The antibody Fv in these designs covers a short helix and the neighbouring loops on a minor tail protein from Caudoviricetes, the tailed phages. This surface offers positive charges, exposed backbone and a small nonpolar patch.

Target sequence: MQTHAKHPADVRDLTFGFTKFLGRTGDSIASASFTADPGLTLGSNTHTLGVATVRVSGGAVDTDYRVTCSVTTSSGQIVNRSVIVQVRDL

Starting heavy and light chains: VH: QVQLQQWGAGLLKPSETLSLTCAVYGGSFSDTVYSWIRQPPGKGLEWIGEIDDDGDPYYNPSLKSRVTMSVDTSKNQFSLKVSSVTAADTAVYFCARPDFDKTISEVWGKGTTVTVSS VL: QSVLTQPPSASGTPGQRVSISCSGSSSNIGGYHVWWYQQLPGTAPKLLIFRNNRRPSGVPDRFSGSKSGTSASLAISGLRSEDEADYYCAAKDSSIDGWVFGTGTKVTVL

Computed backbone of the complex, before any changes:
Amino acid sequence: MQTHAKHPADVRDLTFGFTKFLGRTGDSIASASFTADPGLTLGSNTHTLGVATVRVSGGAVDTDYRVTCSVTTSSGQIVNRSVIVQVRDL
Amino acid sequence: QVQLQQWGAGLLKPSETLSLTCAVYGGSFSDTVYSWIRQPPGKGLEWIGEIDDDGDPYYNPSLKSRVTMSVDTSKNQFSLKVSSVTAADTAVYFCARPDFDKTISEVWGKGTTVTVSS
Amino acid sequence: QSVLTQPPSASGTPGQRVSISCSGSSSNIGGYHVWWYQQLPGTAPKLLIFRNNRRPSGVPDRFSGSKSGTSASLAISGLRSEDEADYYCAAKDSSIDGWVFGTGTKVTVL
């Protein structure tokens, strides 16, 4: 599981790639949604045919937050990927 | 934009090993799947197999016993070997990969003609 | 099954509509998206249709695709001389964990 460090004042984009899975199946992203552990703020999001991106902000110093991307593919499969956002006083 | 350049030996004798290489330019090598496809003279396309950037291959069962694919991430290259070649392996060989960006496309190499002498 | 079946040839005059069938099975077209490729003489194949009926940037809208059950079709409306080429369908096939191509169709413009 990937980890990303951020300062509590940072506003950053997190990118979730699905291109290996989609290339093996001949499929693409139809929609993407995101959830996060309480305390981290999720902003705007977008996706290409193979990559999904969400903006994150906030979080308490010395706290780790899980962010999960849930993708529905054009063939109707649901695929989830998670990362850990580590909020630190950098 | 992603481009593929391919090379390898074009003339082989029966029982030799075919070895082809494809290099990726103008884009990331990581997080995708790479394919080899061949086309015998006057015939259709045949999928040989695919390999991802972690080196995990899937091969056409009809060729699996003779095919090995590999990746070299330090050089942004992926390779095909076909052992124990015969005249039936004479073909144009293409490398390819998908592109899942906003303007979907597939990038193909120009092809390498391989001839196995009789 | 290890191949998708296409008619070996199709022809038309400029301006006509030509359709190419692609017949598969539940292990390929029945469960996976269909892709179409155009191959001009002496060149590598070029992606023409993805996801059954979507066109990449730069592909004219006179090319269209459809899928029903275990079969697919490519249609070329307003046929032009530059459309003279070989056309291949392709799909993932779960029985081999890999891809299968169609047998190919040579389109001739009369």
């Amino acid at each position: 599981m990937q980890t990303h460090a951020k300062h509590p004042a940072d506003v950053r984009d997190l990118t979730f790639g699905f291109t290996k899975f989609l290339g093996r199946t001949g499929d693409s992203i139809a929609s993407a949604s995101f959830t996060a552990d309480p305390g981290l703020t999720l902003g705007s999001n977008t996706h290409t045919l193979g990559v999904a991106t969400v903006r994150v902000s906030g979080g308490a110093v010395d706290t780790d937050y899980r962010v999960t991307c849930s993708v529905t593919t054009s063939s109707g499969q649901i695929v989830n990927r998670s990362v850990i956002v580590q909020v630190r006083d950098l | 934009q992603v481009q593929l350049q391919q090379w390898g030996a074009g003339l082989l004798k029966p029982s030799e090993t075919l070895s082809l290489t494809c290099a990726v330019y103008g884009g990331s090598f990581s997080d995708t799947v790479y394919s080899w496809i061949r086309q015998p003279p006057g015939k259709g396309l045949e999928w040989i197999g695919e390999i991802d950037d972690d080196g995990d291959p899937y091969y056409n069962p009809s060729l699996k016993s003779r095919v090995t694919m590999s990746v070299d991430t330090s050089k942004n290259q992926f390779s095909l070997k076909v052992s124990s070649v015969t005249a039936a392996d004479t073909a144009v060989y293409f490398c390819a990969r998908p592109d899942f960006d906003k303007t979907i496309s597939e990038v193909w190499g120009k092809g390498t003609t391989v001839t196995v002498s009789s | 099954q290890s191949v998708l079946t296409q008619p070996p040839s199709a022809s038309g005059t400029p301006g006509q509509r030509v359709s190419i069938s692609c017949s598969g099975s539940s292990s390929n077209i029945g469960g996976y998206h269909v892709w179409w490729y155009q191959q001009l003489p002496g060149t590598a194949p070029k992606l023409l249709i993805f996801r059954n009926n979507r066109r990449p940037s730069g592909v004219p809208d006179r090319f269209s695709g459809s899928k029903s059950g275990t079969s697919a079709s490519l249609a070329i409306s307003g046929l032009r001389s530059e459309d003279e080429a070989d056309y291949y369908c392709a799909a993932k096939d779960s029985s081999i964990d890999g891809w299968v191509f169609g047998t190919g169709t040579k389109v001739t413009v009369l």

Numbering is sequential along each chain. The structures, and the effect of every edit on binding, are inferred by computation rather than measured. At the outset, acidic heavy-chain residues meet target K20 and R24, the third heavy loop lies against target L49, and the light chain reaches from target R24–S28 across to S74.

Heavy D31 hydrogen-bonds to target T19. Is heavy D31H predicted to be deleterious to binding? Yes, deleterious, so the start remains the working design. The variant cannot be placed reliably, but histidine may be a poor substitute for a compact hydrogen-bond acceptor.

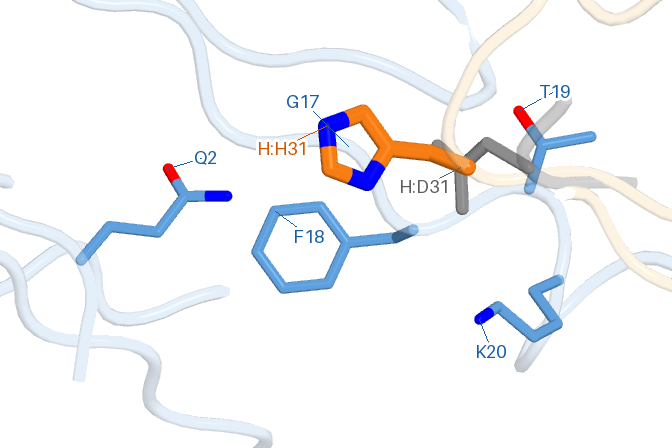
Heavy D31H is shown with the old side chain gray, the new one orange, and target residues including T19 and K20 blue. Here and below, any dashes link polar atoms that lie close in one sampled model; only those that persist from model to model count as bonds in the text.

Heavy F100 rests against target T19, L22, G23, L49 and G50, while light K92 hydrogen-bonds to the backbone of target R24. Does heavy F100Y/light K92R leave the target more firmly bound in the prediction? Yes, more firmly, and this becomes the working design. The tyrosine stays on the patch and adds a hydrogen bond to the target D27 backbone, although light H33 loses that residue. The arginine keeps the lysine's bond and also touches target T25. Either edit could explain the gain.

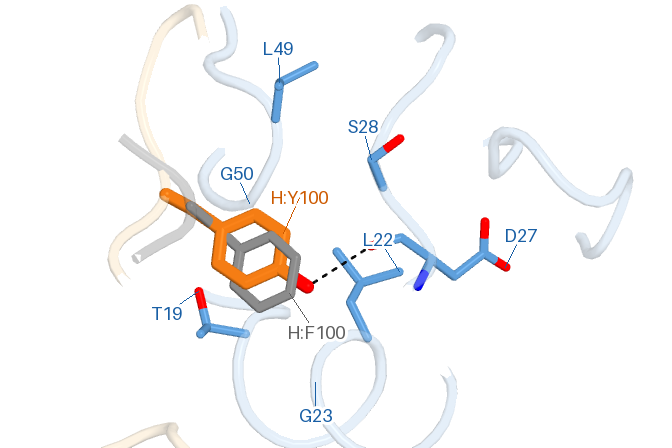
Heavy F100Y is shown among target T19, D27, L49 and G50.

Heavy T32 only grazes target T19 and K20, as heavy K102 does target L49. Is heavy T32L/K102N a predicted improvement? No, it is a large step backward. No dependable arrangement emerges, and such faint original contacts do not explain the loss.

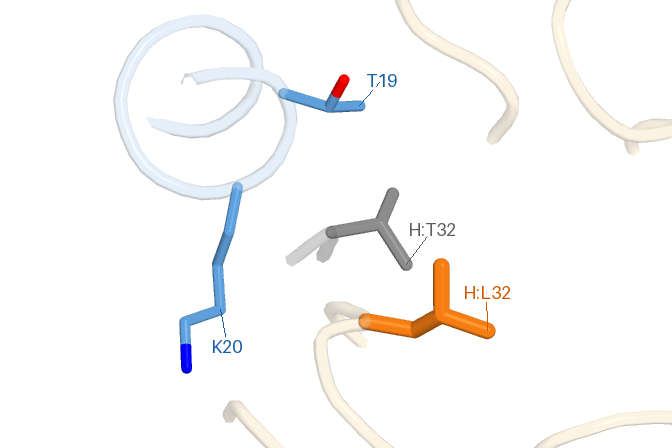
Heavy T32L appears beside target T19 and K20.

Heavy D31 now bonds to the backbone of target T19 and K20, and light H33 to target S74. Before heavy D31L/light H33S goes on an order sheet, is it expected to hurt binding? Yes, predicted binding suffers badly. The new contacts are uncertain. Leucine's side chain cannot hydrogen-bond and serine may be too short, so both edits are suspects.

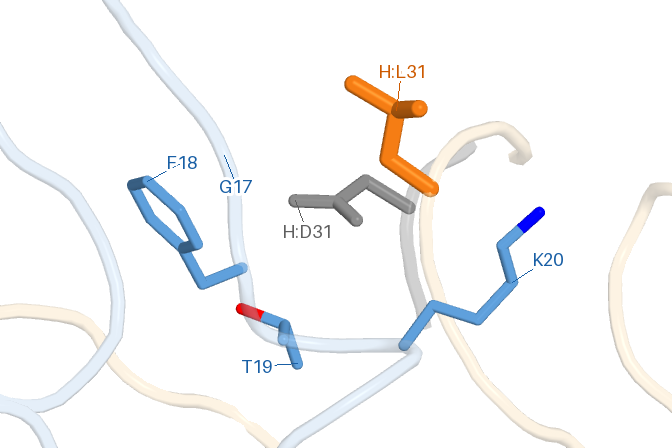
Heavy D31L is drawn with target G17 through K20.

Is heavy D31W/K102H, which replaces that same backbone-binding aspartate and the lysine skimming target L49, deleterious to modelled binding? Yes, severely. The complex has no trustworthy geometry. Losing the aspartate's hydrogen bonds is a plausible cause, though the second edit may contribute.

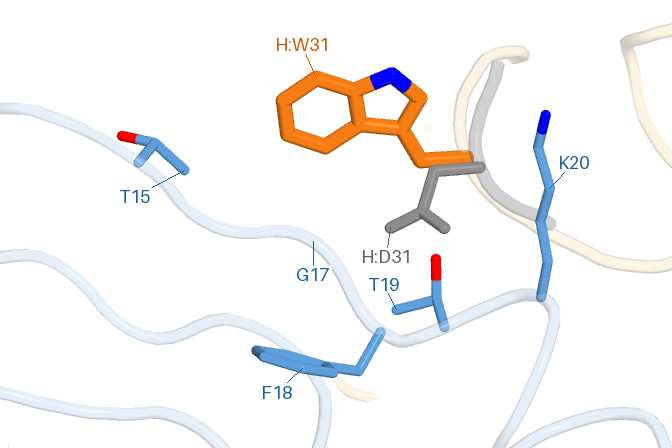
Heavy D31W is shown near target G17, F18, T19 and K20.

Heavy D52 touches target K20 and forms a salt bridge with target R24, whose backbone light R92 holds. Would heavy D52Q/light R92Q be expected to grip more firmly than the working design? No, far less firmly. Its placement is unresolved, but the pair probably loosens the hold on target R24 from both sides.

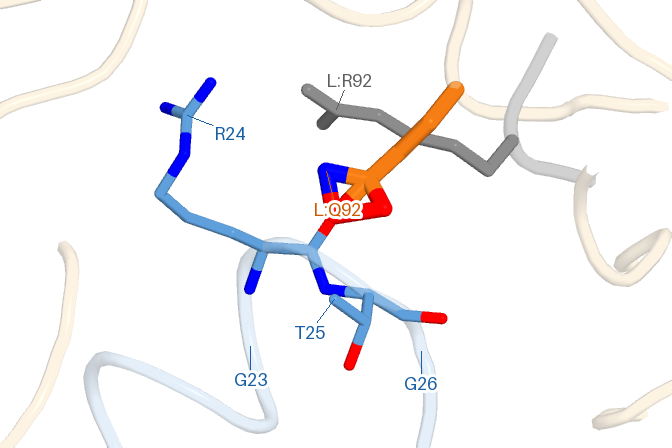
Light R92Q appears with target G23 through G26.

Heavy Y100 contacts target T19, S28, L49 and G50 and bonds to the target D27 backbone. Is heavy Y100M an improvement in computed binding? No, it is on par, and the working design keeps tyrosine. Methionine loses that bond but covers the same patch plus target L22, while its backbone bonds to target T48, L49 and G50. These contacts may offset the loss, suggesting that a ring is optional here.

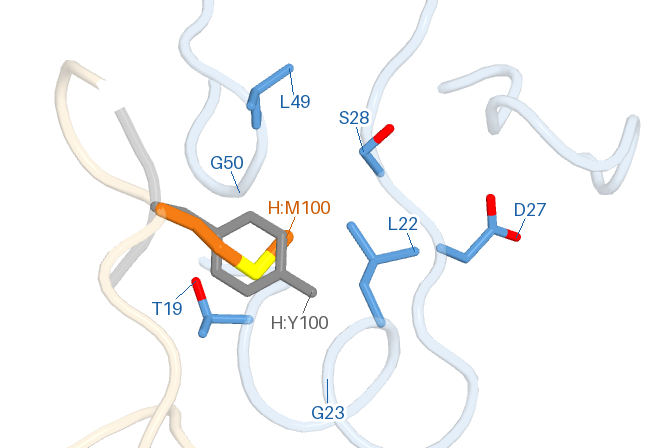
Heavy Y100M is drawn among target T19, L22, D27 and L49.

Heavy T32 makes only glancing contact with target T19 and K20. Should anyone ordering heavy T32H expect it to hurt binding? Yes, predicted binding suffers greatly. There is no reliable structure to explain why, though a rigid ring might disturb the loop that carries heavy D31.

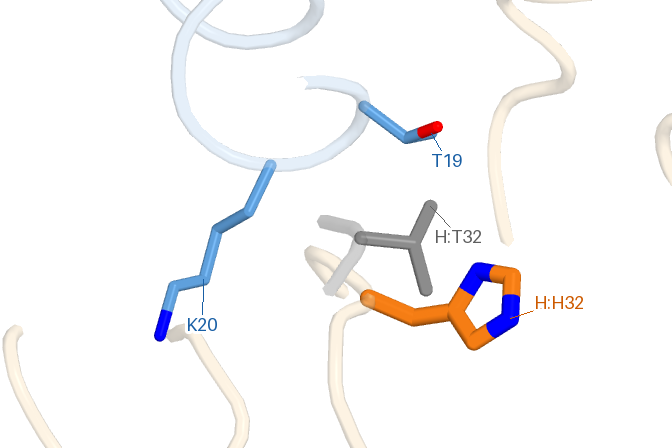
Heavy T32H is shown next to target T19 and K20.

Light W99 lies across target R24, T25 and G26 and hydrogen-bonds to the R24 backbone. Is light W99M predicted to be deleterious? Yes, strongly. The binding arrangement becomes uncertain. Methionine has neither the broad ring nor its NH donor, so nonpolar character alone seems insufficient.

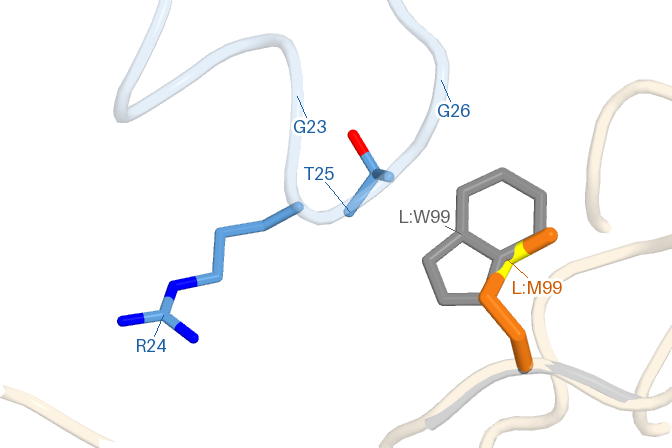
Light W99M is overlaid on the working design's pose beside target G23 through G26.

Light R51 hydrogen-bonds to target S28 and touches target S74. Does light R51V/W99R, which also removes that tryptophan, hold the target more firmly in the model? No, less firmly. Valine scarcely reaches target S28 and S74, and the new arginine finds no lasting partner. The missing tryptophan contacts are a likely cause, although the edits are not separated.

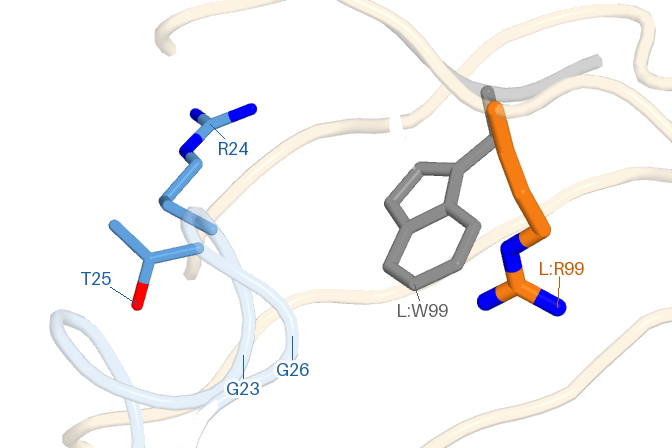
Light W99R appears alongside target R24, T25 and G26.

Heavy Y100Q/light W99Q replaces the ring by target L49 and the ring over target T25 and G26. Is it a predicted improvement on the working design? No, it is a long step backward. The model settles on no convincing complex. Glutamine can hydrogen-bond, but presumably supplies too little nonpolar surface at one or both sites.

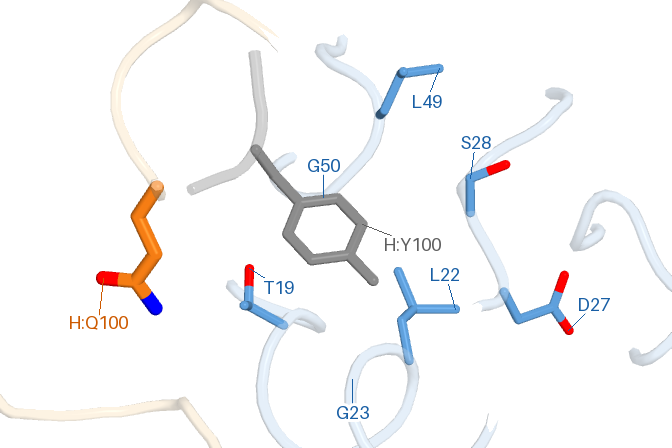
Heavy Y100Q is superimposed on the working design's pose near target T19, D27 and L49.

Heavy P98 has no consistent target contact, whereas heavy Y100 sits between target T19 and L49. Before ordering heavy P98H/Y100K, should we expect harm to binding? Yes, modelled binding suffers heavily. The new contacts cannot be read with confidence. Removing proline may reshape the loop, and lysine brings a charge to a largely nonpolar patch.

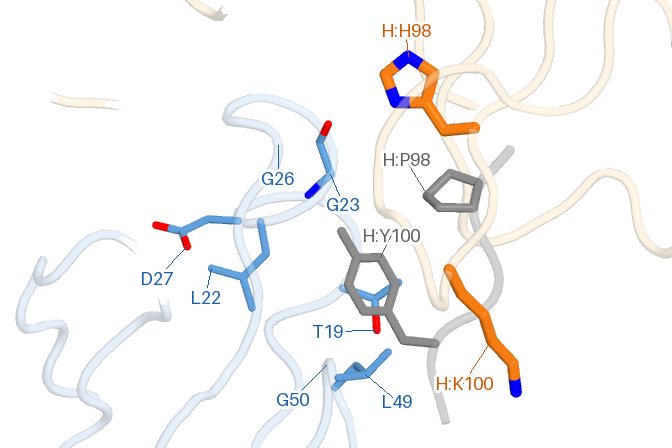
Heavy P98H/Y100K is shown with target T19, L22, D27 and L49.

Is light R51L, which gives up the arginine's bond to target S28 and its contact with target S74, deleterious to predicted binding? No, it is advantageous, and it joins the working design. Leucine nestles against target D27 and S28, and light H33 regains contact with target D27. A snug nonpolar fit may be worth more here than a flexible side chain's hydrogen bond; the shorter valine hardly reaches this surface.

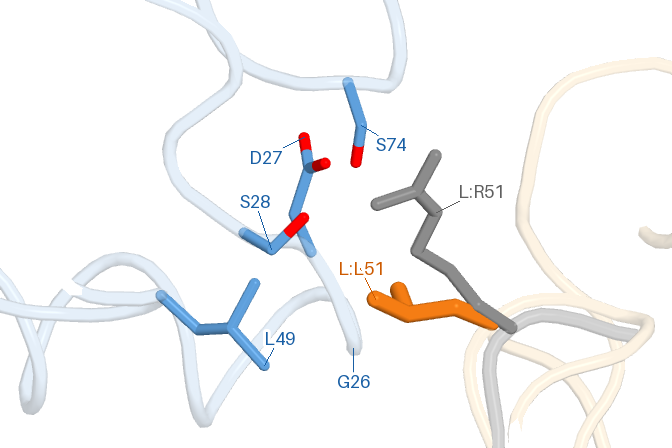
Light R51L is drawn beside target D27, S28 and S74.

Heavy D52 pairs with target R24, and heavy Y100 now bonds to the backbone of target L22 and D27. Is the target expected to be bound more firmly with heavy D52E/Y100K? No, much less firmly. Glutamate still touches target K20 but loses the salt bridge despite keeping the charge. Lysine contacts target T19, T48 and V51, abandoning most of the tyrosine's patch. Other contacts with target R24 also disappear, so both sites probably contribute.

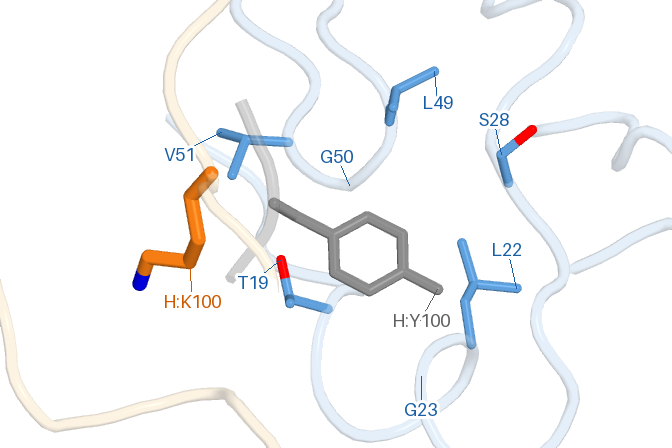
Heavy Y100K appears among target T19, L49, G50 and V51.

Heavy D53 just brushes target K20. Does heavy D53Y improve on the working design's computed binding? No, it is a step backward. Tyrosine makes no sustained contact, and nearby interactions rearrange. The aspartate may help by attracting the target lysine from a distance.

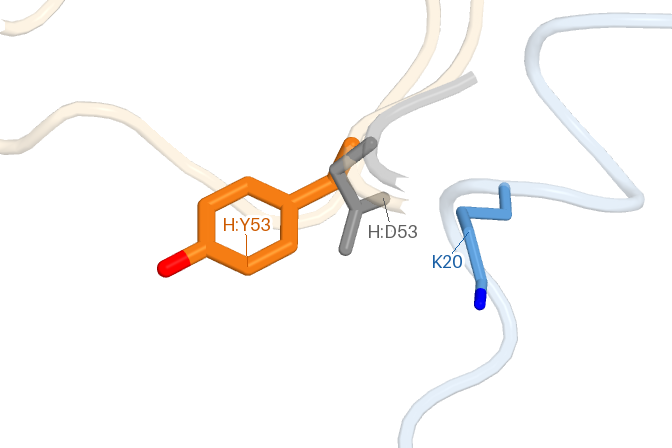
Heavy D53Y is shown with target K20.

Heavy D56 hydrogen-bonds through its backbone to target R24. If heavy D56S were ordered, would it be expected to hurt binding? Yes, predicted binding suffers. Serine loses the bond, heavy D52 loses its salt bridge, and target R24 ends up near the like charge of light R92. The aspartate probably helps position the target arginine.

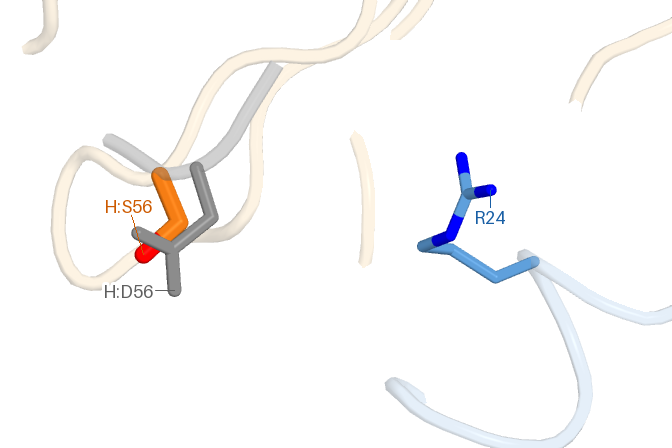
Heavy D56S is drawn next to target R24.

Heavy T32 lightly touches target K20, and heavy D101 shares a backbone-to-backbone hydrogen bond with target L49. Is heavy T32Q/D101G predicted to be deleterious? No, it is advantageous, and both edits are kept. Glutamine remains at the fringe and glycine preserves the backbone bond, while heavy D31 gains contact with target G17 and bonds to the backbone of target F18 and T19. The benefit may come indirectly from loop adjustments, and neither edit can be credited alone.

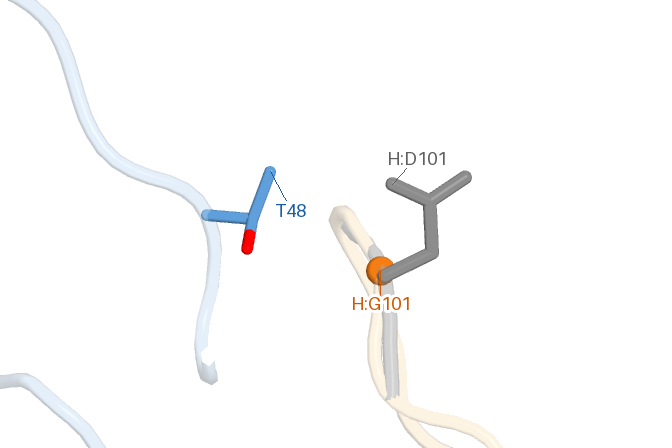
Heavy D101G appears near target T48.

The best design overall carries heavy T32Q/F100Y/D101G and light R51L/K92R. It is predicted to bind far better than the start, with a confidently modelled interface.

Final sequence: VH: QVQLQQWGAGLLKPSETLSLTCAVYGGSFSDQVYSWIRQPPGKGLEWIGEIDDDGDPYYNPSLKSRVTMSVDTSKNQFSLKVSSVTAADTAVYFCARPDYGKTISEVWGKGTTVTVSS VL: QSVLTQPPSASGTPGQRVSISCSGSSSNIGGYHVWWYQQLPGTAPKLLIFLNNRRPSGVPDRFSGSKSGTSASLAISGLRSEDEADYYCAARDSSIDGWVFGTGTKVTVL

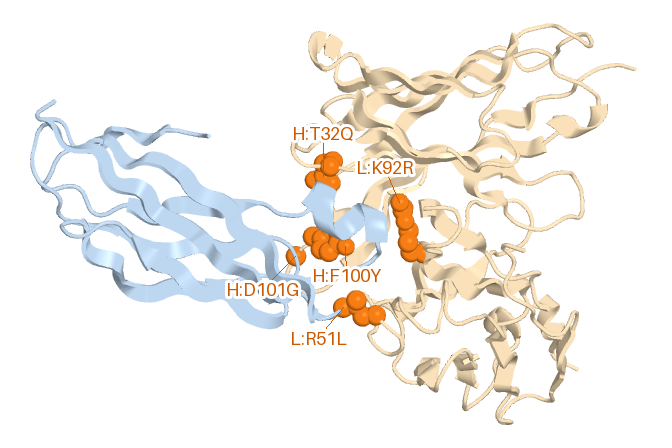
The whole complex is shown with the target pale blue, the binder pale orange and the side chains that differ from the start as orange spheres.

The predictions favor a binder that surrounds target R24. Heavy E50 and D52 supply salt bridges, heavy D56 appears to support them, and heavy V33 and Y58 lie alongside. Light R92 and W99 donate hydrogen bonds to its backbone, with the tryptophan's broad ring also covering target T25 and G26. Nearby, the favored arrangement has aspartate at heavy 31 bonding around target T19, and heavy D54 pairing with target K20.

On the patch around target L49, the predictions favor a large, mostly nonpolar side chain at heavy 100, with tyrosine and methionine about equal. Leucine suits light 51 against target D27 and S28. Glutamine at heavy 32 and glycine at heavy 101 are supported only as a pair.

They disfavor replacing heavy D31 or light W99, removing acids from the second heavy loop, and putting histidine at heavy 32. Leucine at heavy 32, glutamate at heavy 52, and lysine or glutamine at heavy 100 also look worth avoiding, though each appears only alongside another edit.